Scientist: A lone proline sits just ahead of a strand on the target, UPF0102 protein CVV03_03100 from Bacillota, and a helix completes the site. The binder is a nanobody, numbered sequentially along its chain.

Target: MAISVVFNLNNRFNNRELGALGENLVISILKEKGCAILRQNFRSRYGEIDIVAKDRGSIVFIEVKTRKSTRYGTPEEAVDLRKQKQLRLMALHYLSKHFTPSAGYRFDVYSILLNKDNQPESIKVLENCF

Starting nanobody: QVQLVESGGGVVQPGRSLRLSCAASGSVSSIYIMGWYRQAPGKQRELVASIYGSNGFKNYADSVKGRFTISRDNSKNTMYLQMNSLKPEDTAVYYCYATRATKVFLLYLFDNKYWGQGTQVTVSS

In silico complex, binder last:
Amino acid sequence: MAISVVFNLNNRFNNRELGALGENLVISILKEKGCAILRQNFRSRYGEIDIVAKDRGSIVFIEVKTRKSTRYGTPEEAVDLRKQKQLRLMALHYLSKHFTPSAGYRFDVYSILLNKDNQPESIKVLENCF
Amino acid sequence: QVQLVESGGGVVQPGRSLRLSCAASGSVSSIYIMGWYRQAPGKQRELVASIYGSNGFKNYADSVKGRFTISRDNSKNTMYLQMNSLKPEDTAVYYCYATRATKVFLLYLFDNKYWGQGTQVTVSS
Repeated sequence: MAISVVFNLNNRFNNRELGALGENLVISILKEKGCAILRQNFRSRYGEIDIVAKDRGSIVFIEVKTRKSTRYGTPEEAVDLRKQKQLRLMALHYLSKHFTPSAGYRFDVYSILLNKDNQPESIKVLENCF
Repeated sequence: QVQLVESGGGVVQPGRSLRLSCAASGSVSSIYIMGWYRQAPGKQRELVASIYGSNGFKNYADSVKGRFTISRDNSKNTMYLQMNSLKPEDTAVYYCYATRATKVFLLYLFDNKYWGQGTQVTVSS
């Protein structure tokens, strides 16, 4: 088992690389839908938002979850309550700096499943999920 | 339907460079991944490099990192592989590939794969 892991190092990504791969796929989907990408990896003292986009009249705050398909079963798609609070604080911070308080907004989750060669099998979209 | 046309293969001496091109035509929307596989005689086809999405996230096999560079010109729907410092073990048929996504409600599926015919790269003294 350990020997096979060593011999398969050429397709191995760390969590940061898997996250970046997933974010790039989501950005491509958003652009094809006609969304504007406002920020990628927006950071503040409250945390980080993976993607901030504009979908027609709404600002969309997006969490991207990326994992490998064969070892972990169905991806966990829910965002826990602590992370939800963090994302809401991040969203309010972003909106106060860039838009009026009455701007429409929502939170979406994109769940990405990759195969062993880091090729996507599926992306599931959970719109307005908290 | 996507068609892929490869070019740029050839015979070169070790240490030299080649640039492969792959032009995509047809239904090129929703091609989110393009890349190169190679197959040497008697070996299984292996991934060389992939480029993901419109912002160009790149993945390389360890054996080519630092020597090969993948790039994509979205305005021409053309992908390139710059192969520098070529070695005899890089000798193979190189295949361009592309993957389209199909949207079914809230799900994107990536099961439409397209392949070029292959181009020979030979590195020998």

How do they meet?

Colleague: Every structure and binding outcome here is computed, with no measurement behind it. The nanobody's CDR1 and CDR2 lie against the target helix, A20 to K33. CDR3 pairs backbone to backbone with the target strand that follows that proline, P120.

Scientist: Mutations are always in the nanobody, and the start is our first reference. What about Y52D+F57Y+L109P? In CDR2, Y52 touches target L21 and L25 and hydrogen-bonds to N118 and Q119, while F57 covers F13, A20, L21 and N24. L109 in CDR3 grazes the strand.

Colleague: Predicted affinity falls sharply, and no reliable pose emerges. Aspartate probably suits the leucines poorly, and proline could distort the strand pairing.

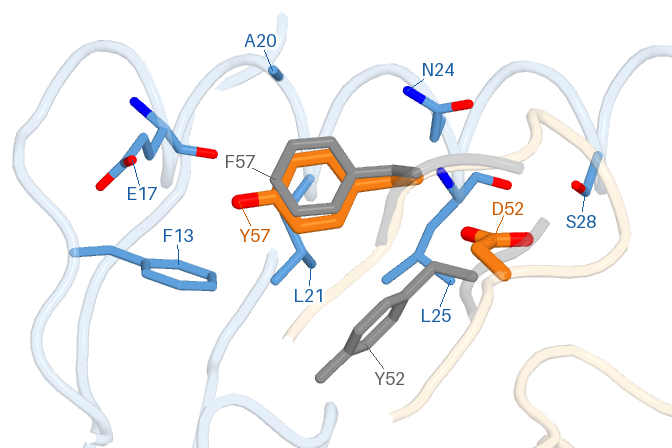
F57Y and Y52D are overlaid on the reference pose near target L21, N24 and L25, with old side chains gray, new ones orange and target residues blue. The close-ups each come from a single predicted structure, whose polar contacts are dashed; the text follows the consensus of the predictions, so the two can differ.

Scientist: And S30Y+Y108L+F110D? S30 hydrogen-bonds to target E32. Y108 rests on I29 and V125, F110 spans P120 to I123, and both pair with the strand.

Colleague: This is expected to be a far weaker binder, with no dependable placement. Losing two rings and putting a charge on a largely nonpolar patch may explain it.

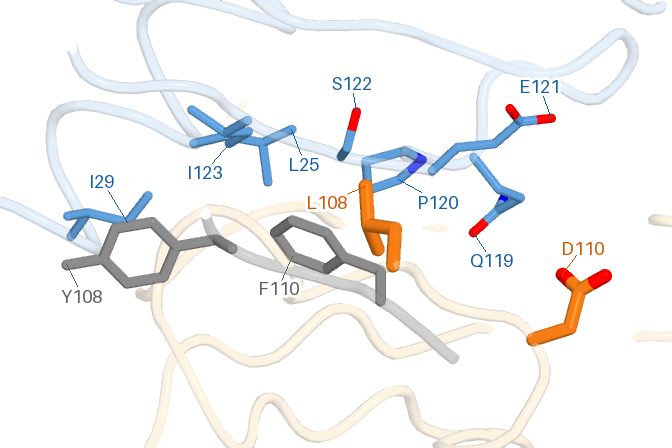
Y108L and F110D are overlaid on the reference pose beside target I29, P120 and I123.

Scientist: Next is Y32F+L106N. Y32 in CDR1 lies on target S28 and I29 and hydrogen-bonds to E32. L106 makes a backbone bond with V125.

Colleague: The pair is predicted to boost binding greatly and becomes the reference. F32 keeps the packing without the hydroxyl. N106 keeps the backbone bond, adds another to V125's backbone and touches K124, while framework Y37 and L47 reach target D117. Firmer strand pairing may outweigh the lost bonds to E32, but either mutation could be responsible.

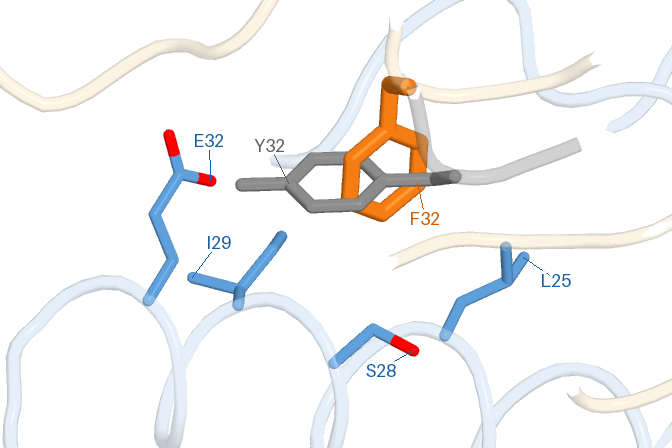
Y32F is shown with target L25, S28, I29 and E32.

Scientist: What of L107A+L109H+F110R? L107 leans on target K124, L109 skims E121 and S122, and F110 covers the start of the strand.

Colleague: It is predicted to bind much worse, and its pose is uncertain. Arginine is plausibly a poor substitute for a ring against P120 and I123.

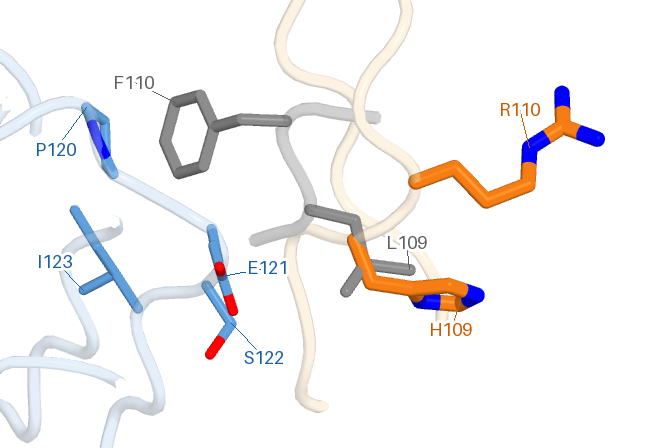
F110R and L109H are overlaid on the reference pose along target P120 to I123.

Scientist: How about G53S? That CDR2 glycine only brushes target S28.

Colleague: It is expected to enhance affinity, so it joins the reference. S53 itself makes no lasting contact. Nanobody S54 now packs against S28, and Y52 trades L21 and Q119 for N24. Serine is less flexible than glycine, so it may work by settling the loop.

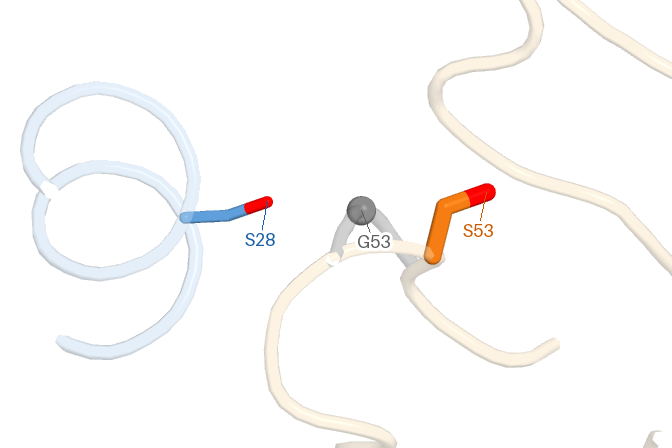
G53S is shown near target S28.

Scientist: Then I33W+S54K+N55T? Nanobody I33 touches target P120, S54 meets S28 and E32, and N55 hydrogen-bonds to both the side chain and backbone of N24.

Colleague: These are predicted to diminish binding severely. W33 reaches Q119 and P120, K54 lies on S28 and E32, and T55 touches I27 and S28 without bonding to N24. That loss may matter, as may tryptophan's bulk, since several nanobody contacts with D117 and Q119 disappear.

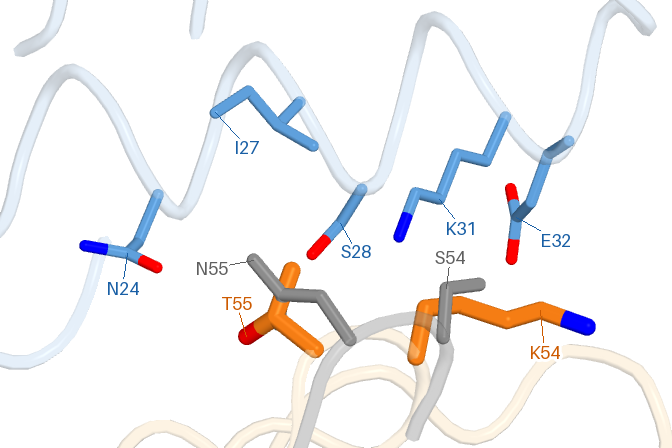
N55T and S54K are shown with target N24, I27, S28 and E32.

Scientist: And S54R alone, replacing the serine that packs on target S28 and bonds to E32?

Colleague: Predicted affinity holds about level, and the reference stays. R54 keeps S28 and forms a salt bridge with E32. That may merely replace the serine's bond, and nanobody D62 also comes near the like-charged target E17.

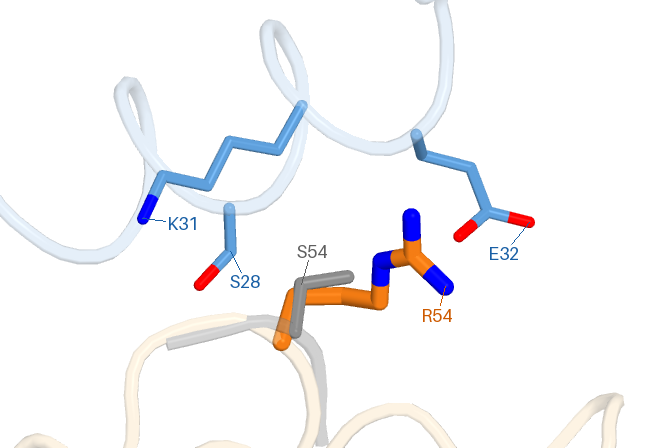
S54R is shown with target S28, K31 and E32.

Scientist: What about S54G+N106K+Y108H? S54 contacts target S28 and E32, N106 holds K124 and V125, and Y108 rests on I29 and V125.

Colleague: Expect a weaker binder. G54 bonds to the helix through its backbone. K106 gains a salt bridge with target E127 but loses the extra bond to V125, and H108 keeps I29 but leaves V125. The looser hold on that valine is a possible cause.

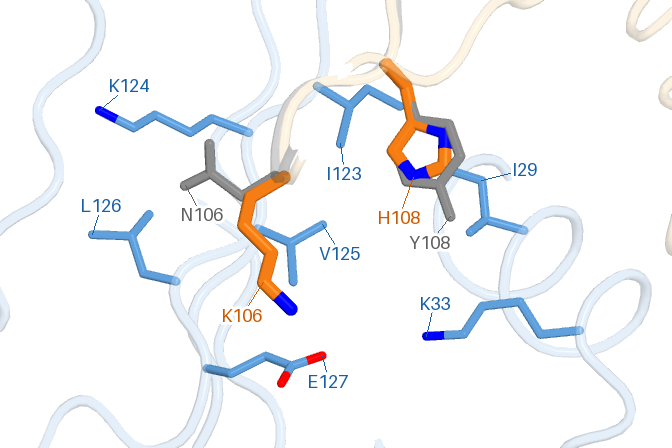
Y108H and N106K are shown with target I29, V125 and E127.

Scientist: And F32T+S54L+L109I? F32 packs against target S28 and I29, S54 meets S28 and E32, and L109 hardly reaches the strand.

Colleague: It is predicted to bind about as well, so nothing is carried forward. T32 only skims the helix, L54 lies against K31 and E32, and I109 stays peripheral. These positions may be tolerant, or a gain may mask a loss.

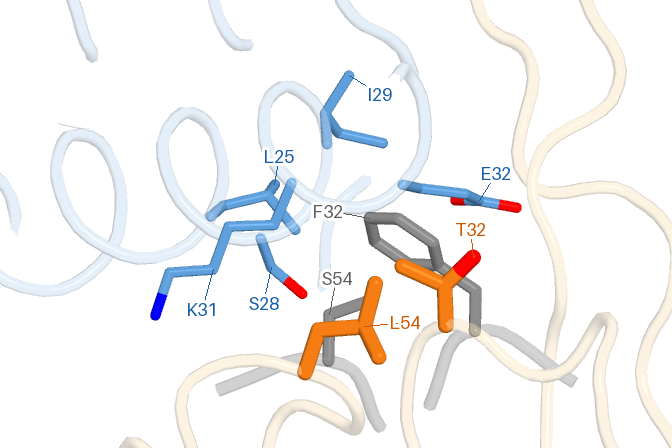
S54L and F32T are shown with target S28, I29, K31 and E32.

Scientist: Next, F32L+N55S+F110W. F32 sits on target S28 and I29, N55 bonds to N24, and F110 contacts P120, S122 and I123.

Colleague: The set is expected to reduce affinity greatly, and no trustworthy pose results. Tryptophan may be too large here, or serine too short for N24.

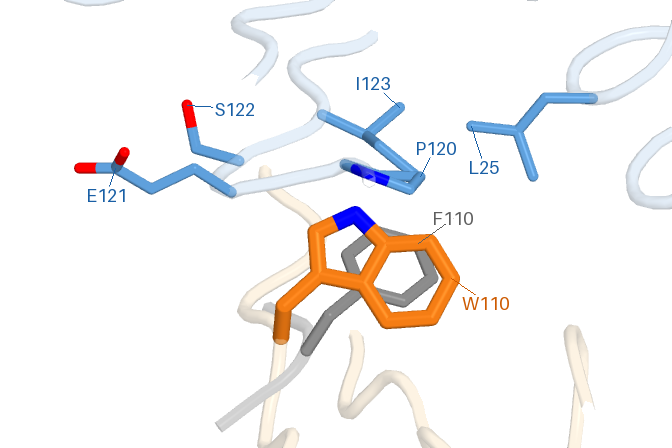
F110W is shown with target L25, P120 and I123.

Scientist: What happens with Y52H+Y97K+F110L? Y52 packs against target N24 and L25, Y97 in CDR3 hydrogen-bonds to Q119, and F110 lies by P120 and I123.

Colleague: Predicted affinity falls a long way. H52 keeps its packing and adds a bond to S28, but K97 loses steady contact and L110 touches only P120 and E121. Nanobody Y37 also leaves D117, and N55 loses a bond to N24. The cost is probably spread over several losses.

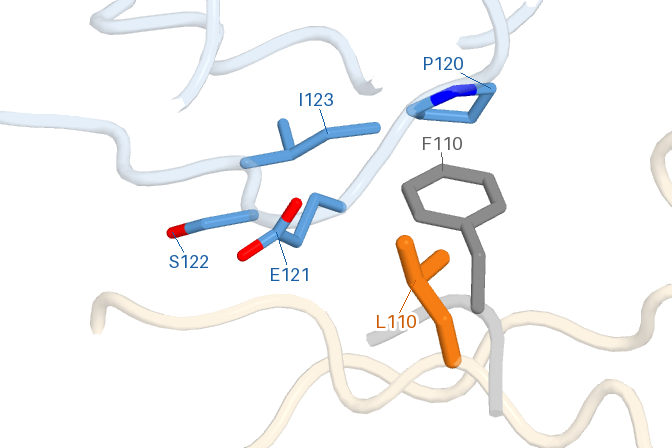
F110L is shown along target P120 to I123.

Scientist: And N55L by itself, where the asparagine bonds to target N24?

Colleague: It is predicted to bind worse. L55 packs against N24, I27 and K31, but its side chain cannot hydrogen-bond. As the only mutation, it suggests that nonpolar contact does not replace those bonds.

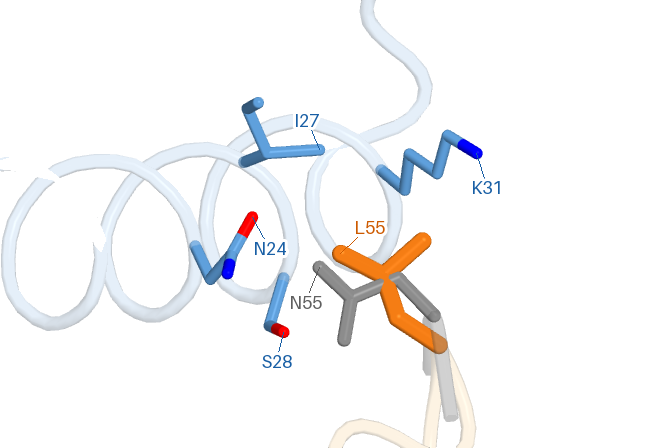
N55L is shown with target N24, I27 and K31.

Scientist: How about Y52D+L107I+Y108R? Y52 covers target N24 and L25, L107 touches K124, and Y108 covers I29 and V125.

Colleague: A much weaker binder is expected, with no credible pose. Two rings on largely nonpolar surfaces become charged residues, which seems a likelier cause than the conservative change at 107.

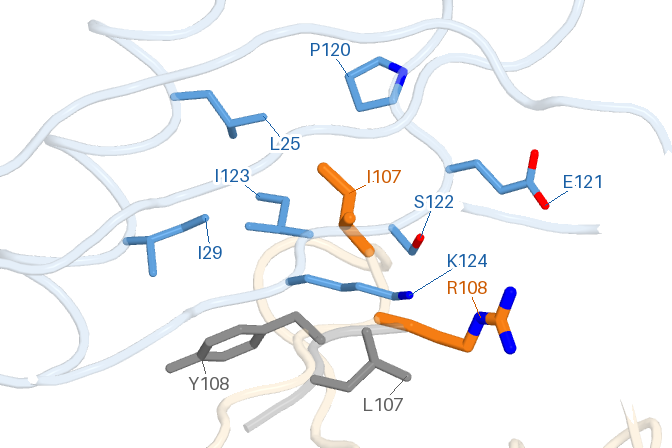
Y108R and L107I are overlaid on the reference pose near target I29, I123 and K124.

Scientist: Now R100E+A101K+L107T, all in CDR3. R100 and A101 have no stable contact, and L107 leans on target K124.

Colleague: This is predicted to boost binding and becomes the reference. K101 packs against target I29 and forms a salt bridge with E32. E100 stays clear, T107 only grazes the strand, and Y108 gains packing on I123. Lysine may help by adding contacts from an unused position, though no variant isolates it.

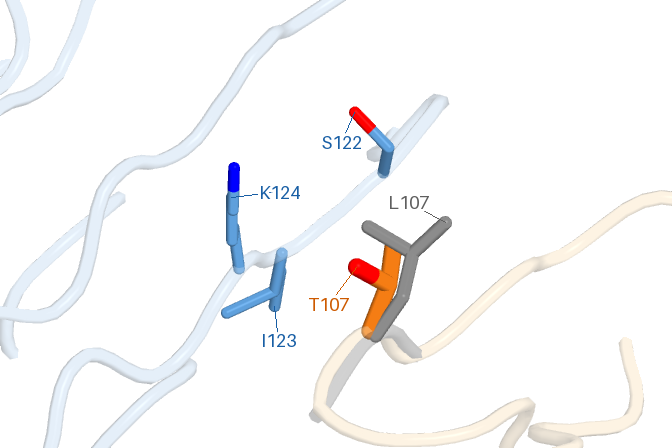
L107T is shown with target S122, I123 and K124.

Scientist: And I33A+F110L? Both old residues touch target P120, and F110 continues along to I123.

Colleague: Predicted affinity falls steeply. A33 loses the proline, while L110 still reaches P120, E121 and I123 but not S122. Two smaller side chains probably leave the proline poorly covered.

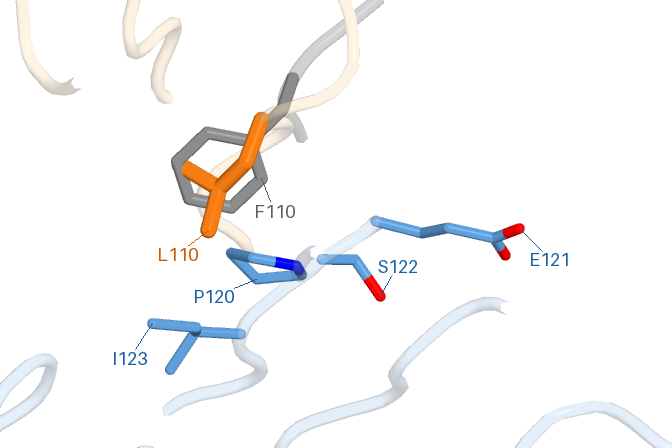
F110L is shown with target P120, E121, S122 and I123.

Scientist: What about Y52S+F110L, with Y52 on target N24 and L25 and F110 on that same stretch of strand?

Colleague: It is expected to reduce affinity markedly. S52 bonds to S28 but gives up the helix packing, N55 loses a bond to N24, and L110 again misses S122. Leucine at 110 is a recurring suspect, though never the sole change.

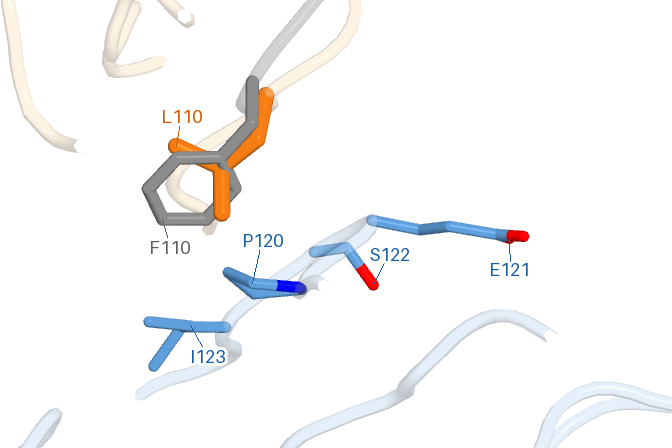
F110L is shown against target P120 to I123.

Scientist: And G56T+L109E? G56 in CDR2 has no lasting contact, and L109 brushes target E121 and S122.

Colleague: The pair is predicted to diminish binding. T56 scarcely reaches K31, E109 remains marginal, and S54 loses its backbone-mediated bonds with S28. Threonine may strain the loop, or E109 may repel E121, but the contacts do not settle it.

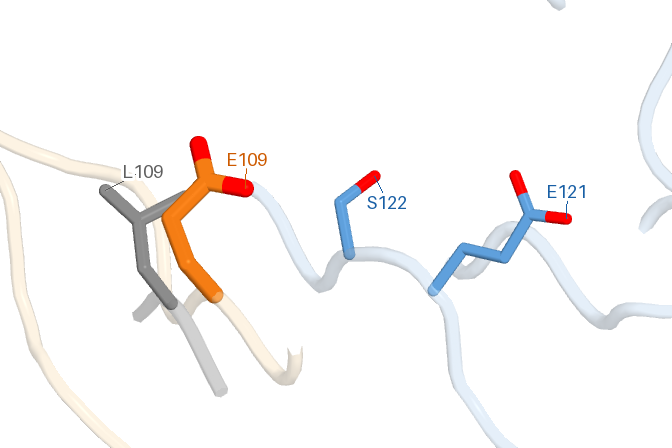
L109E is shown beside target E121 and S122.

Scientist: Which design comes out best overall?

Colleague: The one carrying Y32F+G53S+R100E+A101K+L106N+L107T. It has a confidently modelled interface and is predicted to bind far better than the start.

Final nanobody: QVQLVESGGGVVQPGRSLRLSCAASGSVSSIFIMGWYRQAPGKQRELVASIYSSNGFKNYADSVKGRFTISRDNSKNTMYLQMNSLKPEDTAVYYCYATEKTKVFNTYLFDNKYWGQGTQVTVSS

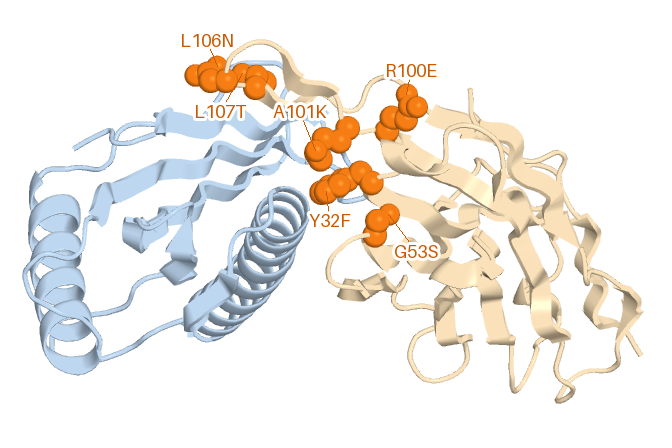
The final complex is shown with the target pale blue, the nanobody pale orange and the side chains that differ from the start as orange spheres.

Scientist: So what does this target want from a binder?

Colleague: The predictions favor a CDR3 paired with the target strand, with asparagine at 106 bonding to V125, tyrosine at 108 over I29, I123 and V125, and phenylalanine at 110 over P120 to I123. Nanobody I33 helps cover the proline, and Y37 reaches target D117. On the helix, they favor rings at 32, 52 and 57, asparagine at 55 bonding to N24, and lysine at 101 facing target E32, with serine at 53 apparently shaping CDR2. Position 54 accepts arginine without an expected gain.

They disfavor leucine at 55, and every variant replacing Y52, Y108 or F110 is predicted to bind worse, whether with charged, smaller or larger residues. Those three always change alongside other positions, so their individual importance remains an inference.